Researcher: The target is a DUF3892 domain-containing protein from Bacillota.

Target sequence: MKKEKTSKKTRFVAARRNSDGTLSEFKDNNGKTYDYEQALEAVEQGMIENALPFTGRDGARHIRGINDGDESTNLRNLKEF

Starting antibody Fv, with VH and VL each numbered sequentially: VH: QVQLVQSGAEVKKPGASVKVSCKASGYTFTSWAIHWVRQAPGQGLEWMGYIQTKKGKTKYAQNFQDRVTMTRDTSISTAYMELSRLRSDDTAVYYCARIADDPLGGNYFAYWGQGTTVTVSS VL: DIVMSQSPSSLSASVGDRVTITCKSSQSVSLSPNNINYLAWYQQKPGKSPKLLIYWASTRASGVPDRFSGSGSGTDFTLTISSLQPEDFATYYCQQYLVRTTFGQGTKLEIK

The predicted pose of the binder on its target:
Amino acid sequence: MKKEKTSKKTRFVAARRNSDGTLSEFKDNNGKTYDYEQALEAVEQGMIENALPFTGRDGARHIRGINDGDESTNLRNLKEF
Amino acid sequence: QVQLVQSGAEVKKPGASVKVSCKASGYTFTSWAIHWVRQAPGQGLEWMGYIQTKKGKTKYAQNFQDRVTMTRDTSISTAYMELSRLRSDDTAVYYCARIADDPLGGNYFAYWGQGTTVTVSS
Amino acid sequence: DIVMSQSPSSLSASVGDRVTITCKSSQSVSLSPNNINYLAWYQQKPGKSPKLLIYWASTRASGVPDRFSGSGSGTDFTLTISSLQPEDFATYYCQQYLVRTTFGQGTKLEIK
């Protein structure tokens, strides 16, 4: 049994927005930046603790916060960088 | 009720193309992608791709990328899948499908067409 | 792509039996933040389209009898039919929908 006490779980802490207000880039708690496709790949691999993948009706892949029923965890609330 | 009704069976020779239609009813066609899934005889299900019906944008599974074309005609609520350069191992039933209306999202399929049998034989 | 492997490939059972079918993915289809399982089960009878049975690993689709249940997480998932009925003889497929969509090869359930 191997137990690791690393506290380095990655999460998004900041974002950039397009002119229409949709999210375009993310920054994690280690300073790494992601364009949208890189962010989505990281989320689909389970690497980002505060985000989940979401497939819209139109088949498009999106990123959402882990607690969509709770406004305090909404990714819209990330600060700009 | 959501319904997906497909065109009839096709028999083709190797090297030809086939185009299967899928007519949707019972919902707003342009609000939902149409997915295509095939099933070879005695085998499992294989996802081929989807088309966004409003804008016509497509995404194809890697295995089909160079041979499949998905289109739609919004005026008659119909999606199409065309497979070119047919081989005998393209013999399968081809289904169109739509995902469930789930507020959490997810690519699982609640609605299926009746299937279109395509036989490729020399 | 994520490979989905089902076990067994086929089985024979009698009406009233408890039946268990497993599905194993080549990598996790569960996301640890909320333990969400991106897995569905389908039933398919000869000559018919697939019918959705279970989604999110354990949620029954509308109209699916209580005897069908799903469980599991990570890479290992199970479909259970608690008391087999004559109409349950069919082929069953699992599907992951975390990263693109892939299906298991199927498990054929036949009457003994």
């Amino acid at each position: 049994m191997k137990k690791e006490k690393t506290s380095k779980k990655t999460r998004f802490v900041a974002a950039r927005r397009n002119s229409d207000g949709t999210l375009s880039e993310f920054k994690d708690n280690n300073g790494k930046t992601y364009d949208y496709e890189q962010a989505l790949e990281a989320v689909e691999q389970g690497m980002i603790e505060n985000a989940l993948p979401f497939t819209g009706r139109d088949g498009a892949r999106h990123i959402r916060g882990i607690n969509d029923g709770d406004e305090s965890t909404n990714l819209r609330n990330l600060k700009e960088f | 009720q959501v319904q997906l009704v497909q065109s009839g069976a096709e028999v083709k020779k190797p090297g030809a193309s086939v185009k299967v239609s899928c007519k949707a009813s019972g919902y707003t066609f342009t609000s939902w992608a149409i997915h295509w899934v095939r099933q070879a005889p005695g085998q499992g299900l294989e996802w081929m791709g989807y088309i966004q019906t409003k804008k016509g944008k497509t995404k194809y599974a890697q295995n089909f990328q160079d041979r499949v074309t998905m289109t739609r005609d919004t005026s008659i609520s119909t999606a199409y899948m065309e497979l070119s350069r047919l081989r005998s191992d393209d013999t399968a039933v081809y289904y169109c499908a739509r995902i469930a209306d789930d507020p959490l999202g997810g690519n699982y399929f609640a609605y299926w067409g009746q299937g279109t049998t395509v036989t490729v034989s020399s | 792509d994520i490979v989905m492997s089902q076990s067994p490939s086929s089985l024979s059972a009698s009406v009233g039996d408890r039946v268990t079918i497993t599905c194993k993915s080549s990598q996790s289809v569960s996301l640890s933040p909320n333990n969400i399982n991106y897995l569905a089960w389908y039933q398919q009878k000869p000559g018919k389209s697939p019918k959705l049975l279970i989604y999110w690993a354990s949620t029954r689709a509308s109209g699916v009898p209580d005897r069908f249940s799903g469980s599991g997480s990570g890479t290992d998932f199970t479909l259970t039919i608690s008391s087999l009925q004559p109409e349950d003889f069919a082929t069953y497929y699992c599907q992951q929908y975390l990263v693109r969509t892939t299906f298991g090869q199927g498990t054929k359930l036949e009457i003994k």

Modeller: All the structures and outcomes here are computed, not measured.

Researcher: The first step pairs VH S31D with VH Q52D. S31 grazes the target's R57 and D58, while Q52 rests against D58. What happens?

Modeller: The variant ranks far higher and becomes the baseline. VH D31 only brushes target R57, and VH D52 lies against target D58, bringing two negative charges together. These contacts don't explain the gain.

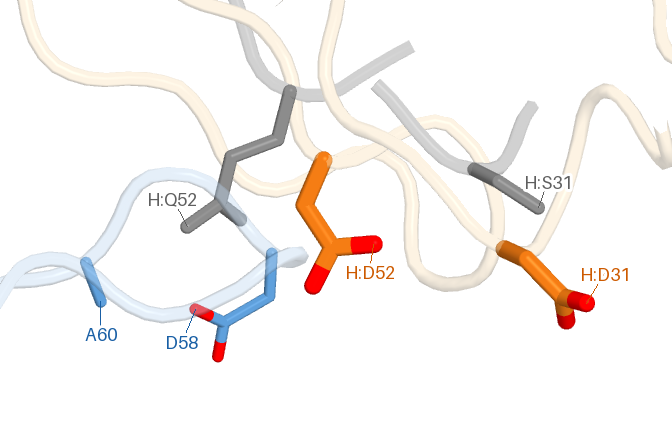
VH Q52D and S31D with target D58 and A60, showing old side chains in gray, new ones in orange and target residues in blue. The close-ups each come from a single predicted structure, whose polar contacts are dashed; a bond that most other predictions lack is treated as absent in the text.

Researcher: Next come VH Y50T and G105H. Y50 leans on target G59, and G105 skims target F54 and T55.

Modeller: That ranks far lower, so neither is kept. VH T50 still meets G59, while VH H105 lies against F54 and forms a backbone hydrogen bond with T55. Possible costs include losing the tyrosine ring, losing glycine's flexibility, and a new like-charge approach between VH K59 and target R61.

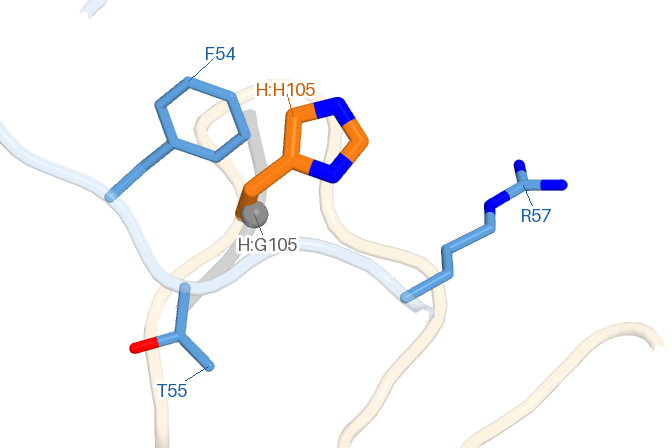
VH G105H with target F54, T55 and R57.

Researcher: What about charges at those same contacts, with VH Y50D and G105R?

Modeller: This is a far poorer predicted binder than the baseline. It has no reliable placement on the target, so its contacts can't be read.

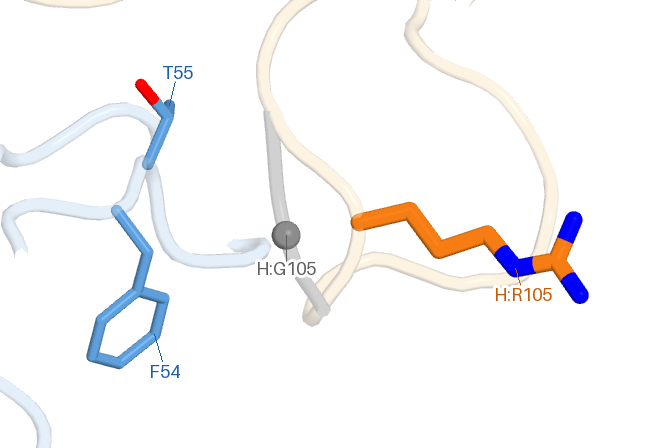
VH G105R overlaid on the baseline pose, with target F54 and T55.

Researcher: VH L104E and VL L31E replace two leucines. The first lightly touches target F54 and R64, and the second sits on target L52 and P53.

Modeller: The pair is computed to be strongly unfavorable, and the binding geometry becomes uncertain. A charge may be poorly suited to the nonpolar surface of L52 and P53, though the two mutations aren't separated.

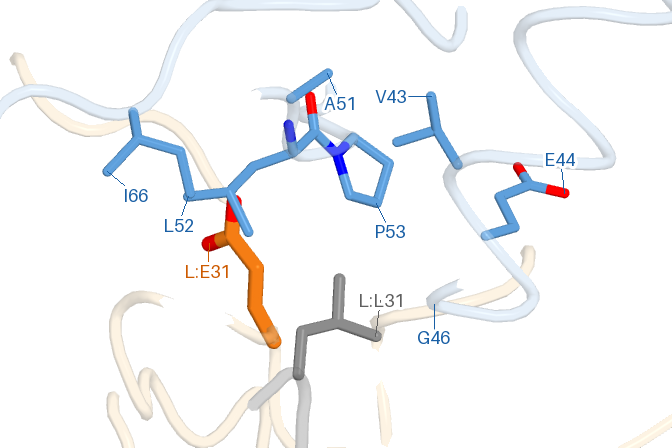
VL L31E overlaid on the baseline pose, with target residues including V43, L52 and P53.

Researcher: And VH I99L with VL L98H? I99 just reaches target T55, G56 and R57, while L98 grazes target E44 and P53.

Modeller: Together they rank far below the baseline. VH L99 slips away from R57, while VL H98 meets E44 and hydrogen-bonds to its backbone. VH G105 also gains a backbone bond to target T55, so the contacts offer no clear cause.

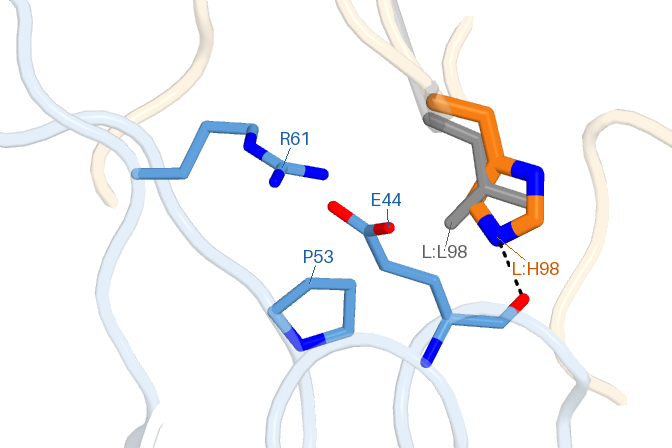
VL L98H with target E44, P53 and R61.

Researcher: VH D31S restores the starting serine, where the aspartate brushes target R57. Does it matter?

Modeller: The reversal is predicted to be harmless, and the baseline keeps D31. Serine brushes R57 too. Since this variant differs from the start only by VH Q52D, that mutation appears to carry the first step's gain.

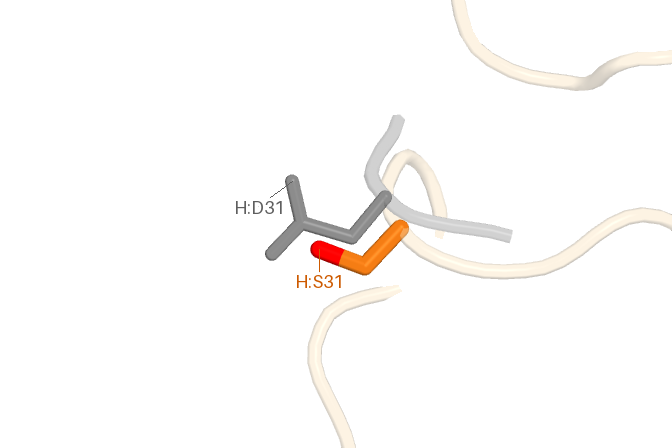
VH D31S, with no target residue near enough to draw.

Researcher: Then how does the longer acid of VH D31E fare beside target R57?

Modeller: It ranks about the same, so D31 stays. Glutamate reaches far enough to form a salt bridge with R57, but the cost of shedding water and fixing a flexible side chain may cancel the attraction.

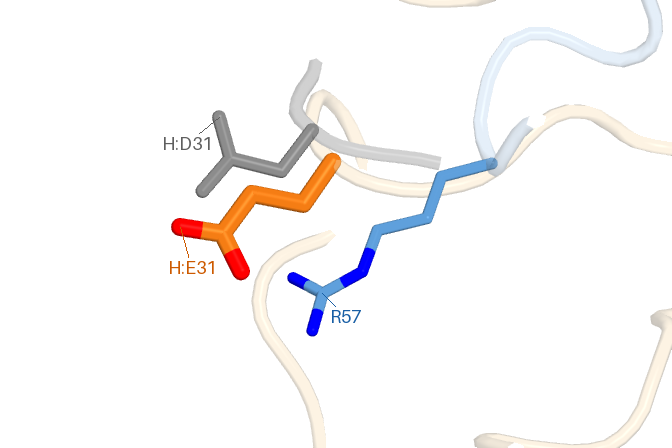
VH D31E with target R57.

Researcher: Now take VH G106Y and VL N34H. G106 skims target T55, and N34 rests on target I66.

Modeller: They are computed to be neutral together and aren't adopted. VH Y106 settles against target F54, and VL H34 spans target E49, L52 and I66. However, VH D101 loses its salt bridge to target R57, perhaps offsetting the added packing.

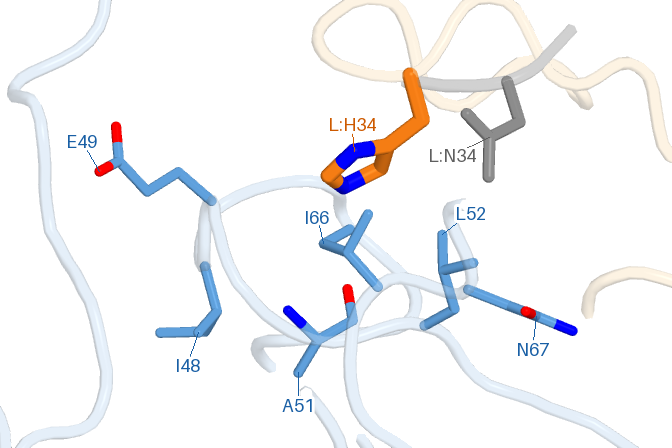
VL N34H with target residues including E49, L52 and I66.

Researcher: What if VH G106K comes with VL L98T? The glycine has that faint contact with target T55, and the leucine with target E44 and P53.

Modeller: That combination is predicted to be very harmful. No dependable complex emerges, which leaves the cause unresolved.

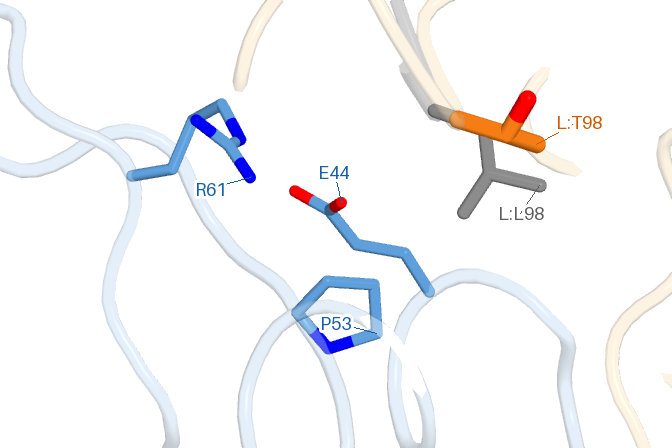
VL L98T with target E44, P53 and R61.

Researcher: VH D101Y and VL V99Y introduce two tyrosines. D101 forms the salt bridge with target R57, and V99 lies against target E44.

Modeller: The design ranks far lower, with no trustworthy pose. Tyrosine can't replace aspartate's charge, and a ring might crowd E44, but either explanation is a guess.

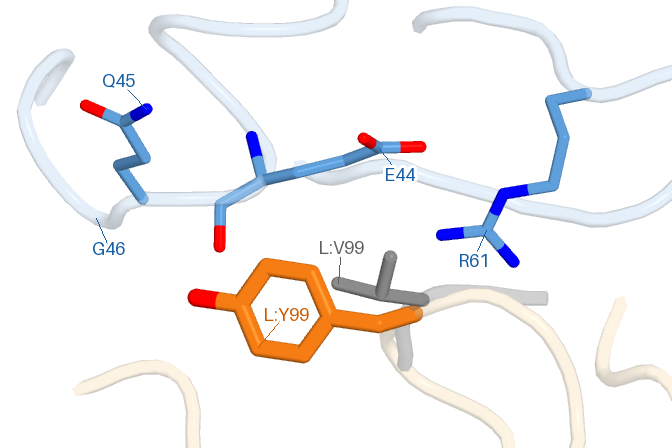
VL V99Y overlaid on the baseline pose, with target E44, Q45, G46 and R61.

Researcher: How about VH L104W and VL L31F? Again, L104 grazes target F54 and R64, and L31 covers target L52 and P53.

Modeller: They make a poorer predicted binder. VH W104 reaches L52, and VL F31 adds target V43, G46 and A51 to the leucine's contacts. VL I36 loses touch with L52, suggesting that the bulky rings disturb the existing fit.

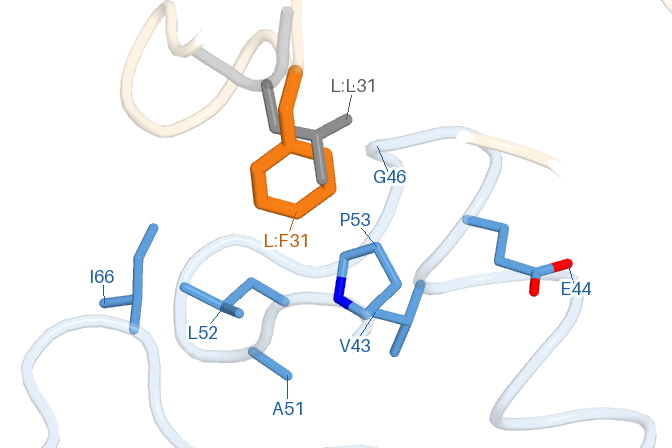
VL L31F with target residues including V43, G46, A51, L52 and P53.

Researcher: Another step changes the same VH leucine, L104P, alongside VL N34A, where the asparagine meets target I66.

Modeller: The ranking hardly moves, and the baseline stands. VH P104 keeps the leucine's light contacts, and VL A34 touches target L52 and I66. VH G105 gains a backbone bond to target T55 while VH D101 loses its bridge to target R57, possibly an even trade.

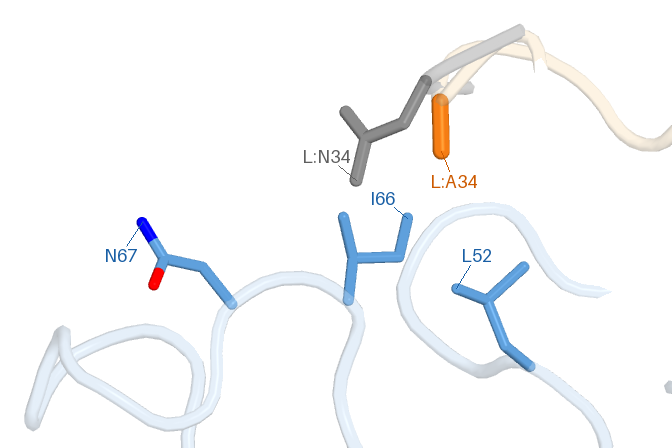
VL N34A with target L52, I66 and N67.

Researcher: What of VH G105Q plus VL P33H? G105 skims target F54 and T55, and P33 sits against target E49.

Modeller: These are computed to be highly unfavorable. VH Q105 contacts F54 and bonds to T55 backbone to backbone, while VL H33 touches both E49 and target I66. Glycine and proline both shape loops, so replacing them may cost more than the extra contacts return.

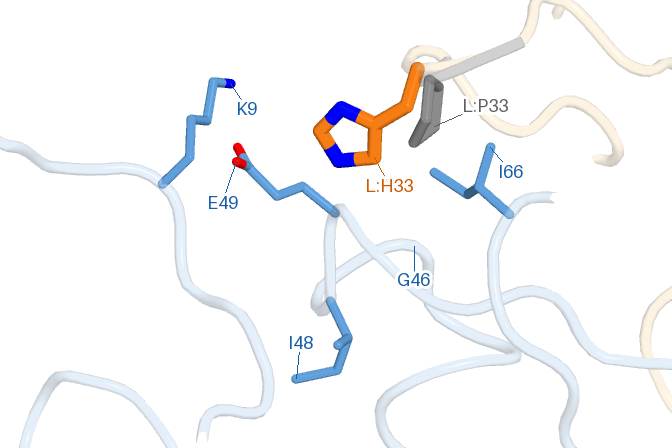
VL P33H with target residues including I48, E49 and I66.

Researcher: VH N107G removes a side chain that rests on target T55. How does that rank?

Modeller: It ranks higher and joins the baseline. VH G107 hardly reaches T55, but VH I99 now presses against it, and VH L104 meets target R64 with both packing and a backbone hydrogen bond. Glycine probably lets CDR-H3 settle into a better fit.

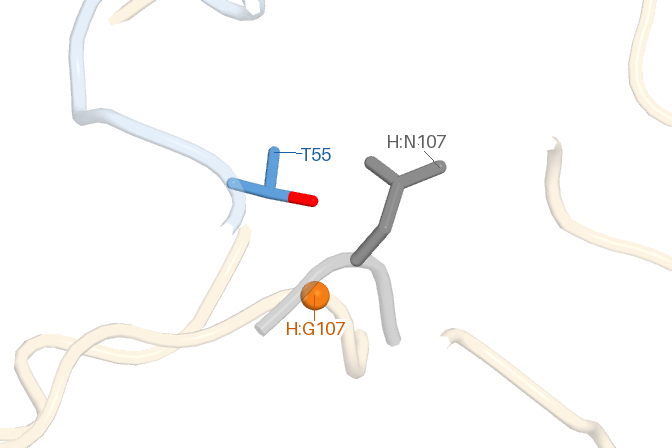
VH N107G with target T55.

Researcher: In this baseline, VH G105 grazes target F54 and R64. What does G105E do by itself?

Modeller: It is predicted to be harmful. VH E105 lies against F54 and makes a backbone bond with target T55, but VH I99 loses its packing there and VH G106 its backbone bond. Every variant replacing G105 so far ranks lower, consistent with the loop needing glycine's flexibility.

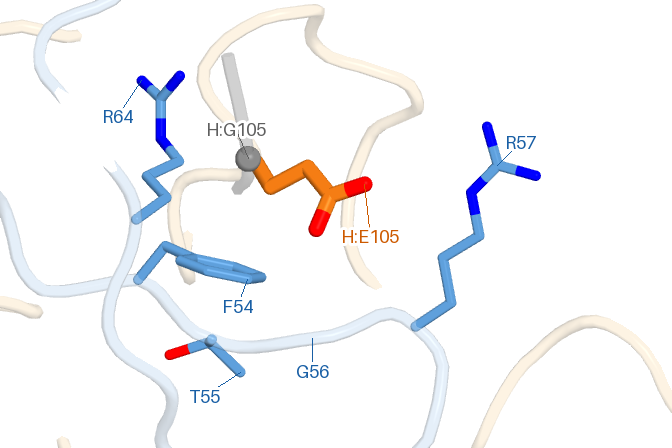
VH G105E with target F54, T55, G56, R57 and R64.

Researcher: Consider VH I99Y with VL L98N. I99 now rests on target T55, and the backbone of L98 hydrogen-bonds to target R61.

Modeller: The result is a much poorer predicted binder. Both contacts survive, and VL N98 adds a bond to the backbone of target E44. Elsewhere, though, VH Y50 leaves target A60, VH D52 leaves target D58, and VH L104 loses its bond to target R64. The pair may shift how the loops sit.

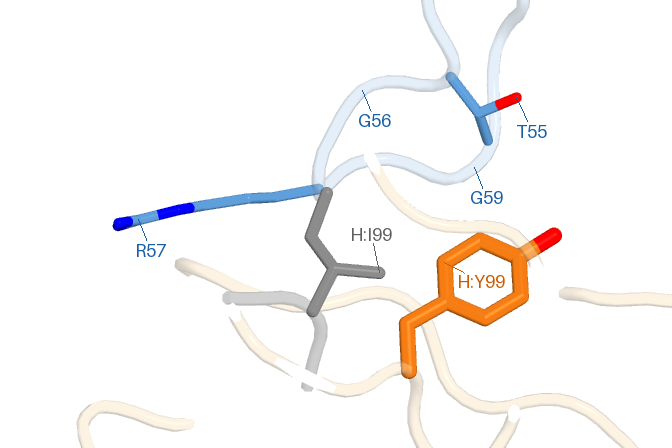
VH I99Y with target T55, G56, R57 and G59.

Researcher: And VL I36A with VL V99R? I36 touches target L52, and V99 lies against target E44.

Modeller: This step is computed to be favorable, and both mutations are kept. VL A36 still touches L52, now joined by VL P33, while VL R99 forms salt bridges with target E41 and E44. The backbone bond to target T55 passes from VH G106 to G105. Arginine's match to the acidic helix is a plausible reason, although the alanine may contribute.

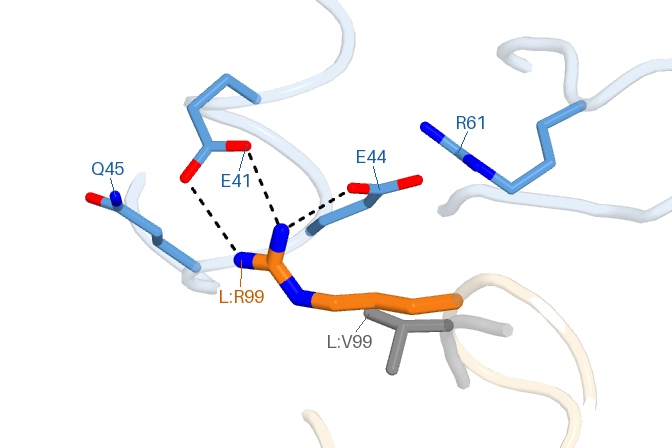
VL V99R with target E41, E44, Q45 and R61.

Researcher: Which design comes out best overall?

Modeller: The one carrying VH S31D, Q52D and N107G with VL I36A and V99R. It ranks far above the start, and its interface is confidently predicted.

Its sequence: VH: QVQLVQSGAEVKKPGASVKVSCKASGYTFTDWAIHWVRQAPGQGLEWMGYIDTKKGKTKYAQNFQDRVTMTRDTSISTAYMELSRLRSDDTAVYYCARIADDPLGGGYFAYWGQGTTVTVSS VL: DIVMSQSPSSLSASVGDRVTITCKSSQSVSLSPNNANYLAWYQQKPGKSPKLLIYWASTRASGVPDRFSGSGSGTDFTLTISSLQPEDFATYYCQQYLRRTTFGQGTKLEIK

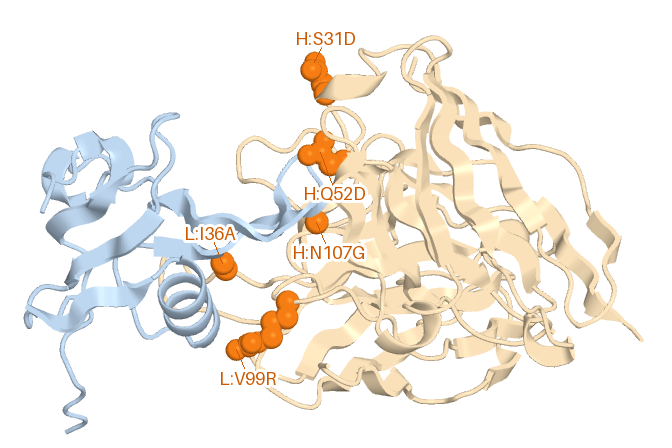
The final complex, with the target in pale blue, the binder in pale orange and side chains that differ from the start as orange spheres.

Researcher: So what does this target want from a binder?

Modeller: Around the target's R57 and D58 loop, the predictions favor aspartate over glutamine at VH 52, for reasons the contacts leave open. The best design holds this region with aromatic VH W32 and Y50, the backbone of VH A33 and acidic VH D101, while VH 31 accepts serine or either acid. Along the target strand at F54 and T55, they favor glycines at VH 105 and 107, leaving CDR-H3 to make backbone bonds.

On target L52 and P53, the preferred arrangement keeps leucine at VL 31 and tyrosine at VL 38. It also pairs a small alanine at VL 36 with arginine at VL 99, which faces target E41 and E44.

The predictions argue against a side chain at VH 105. Variants replacing VH Y50, I99 or D101, or VL L31, P33 or L98, also rank lower, though always with a second mutation that may share the blame. Extra bulk or another hydrogen bond is not enough to improve predicted binding, and often comes at the expense of contacts elsewhere.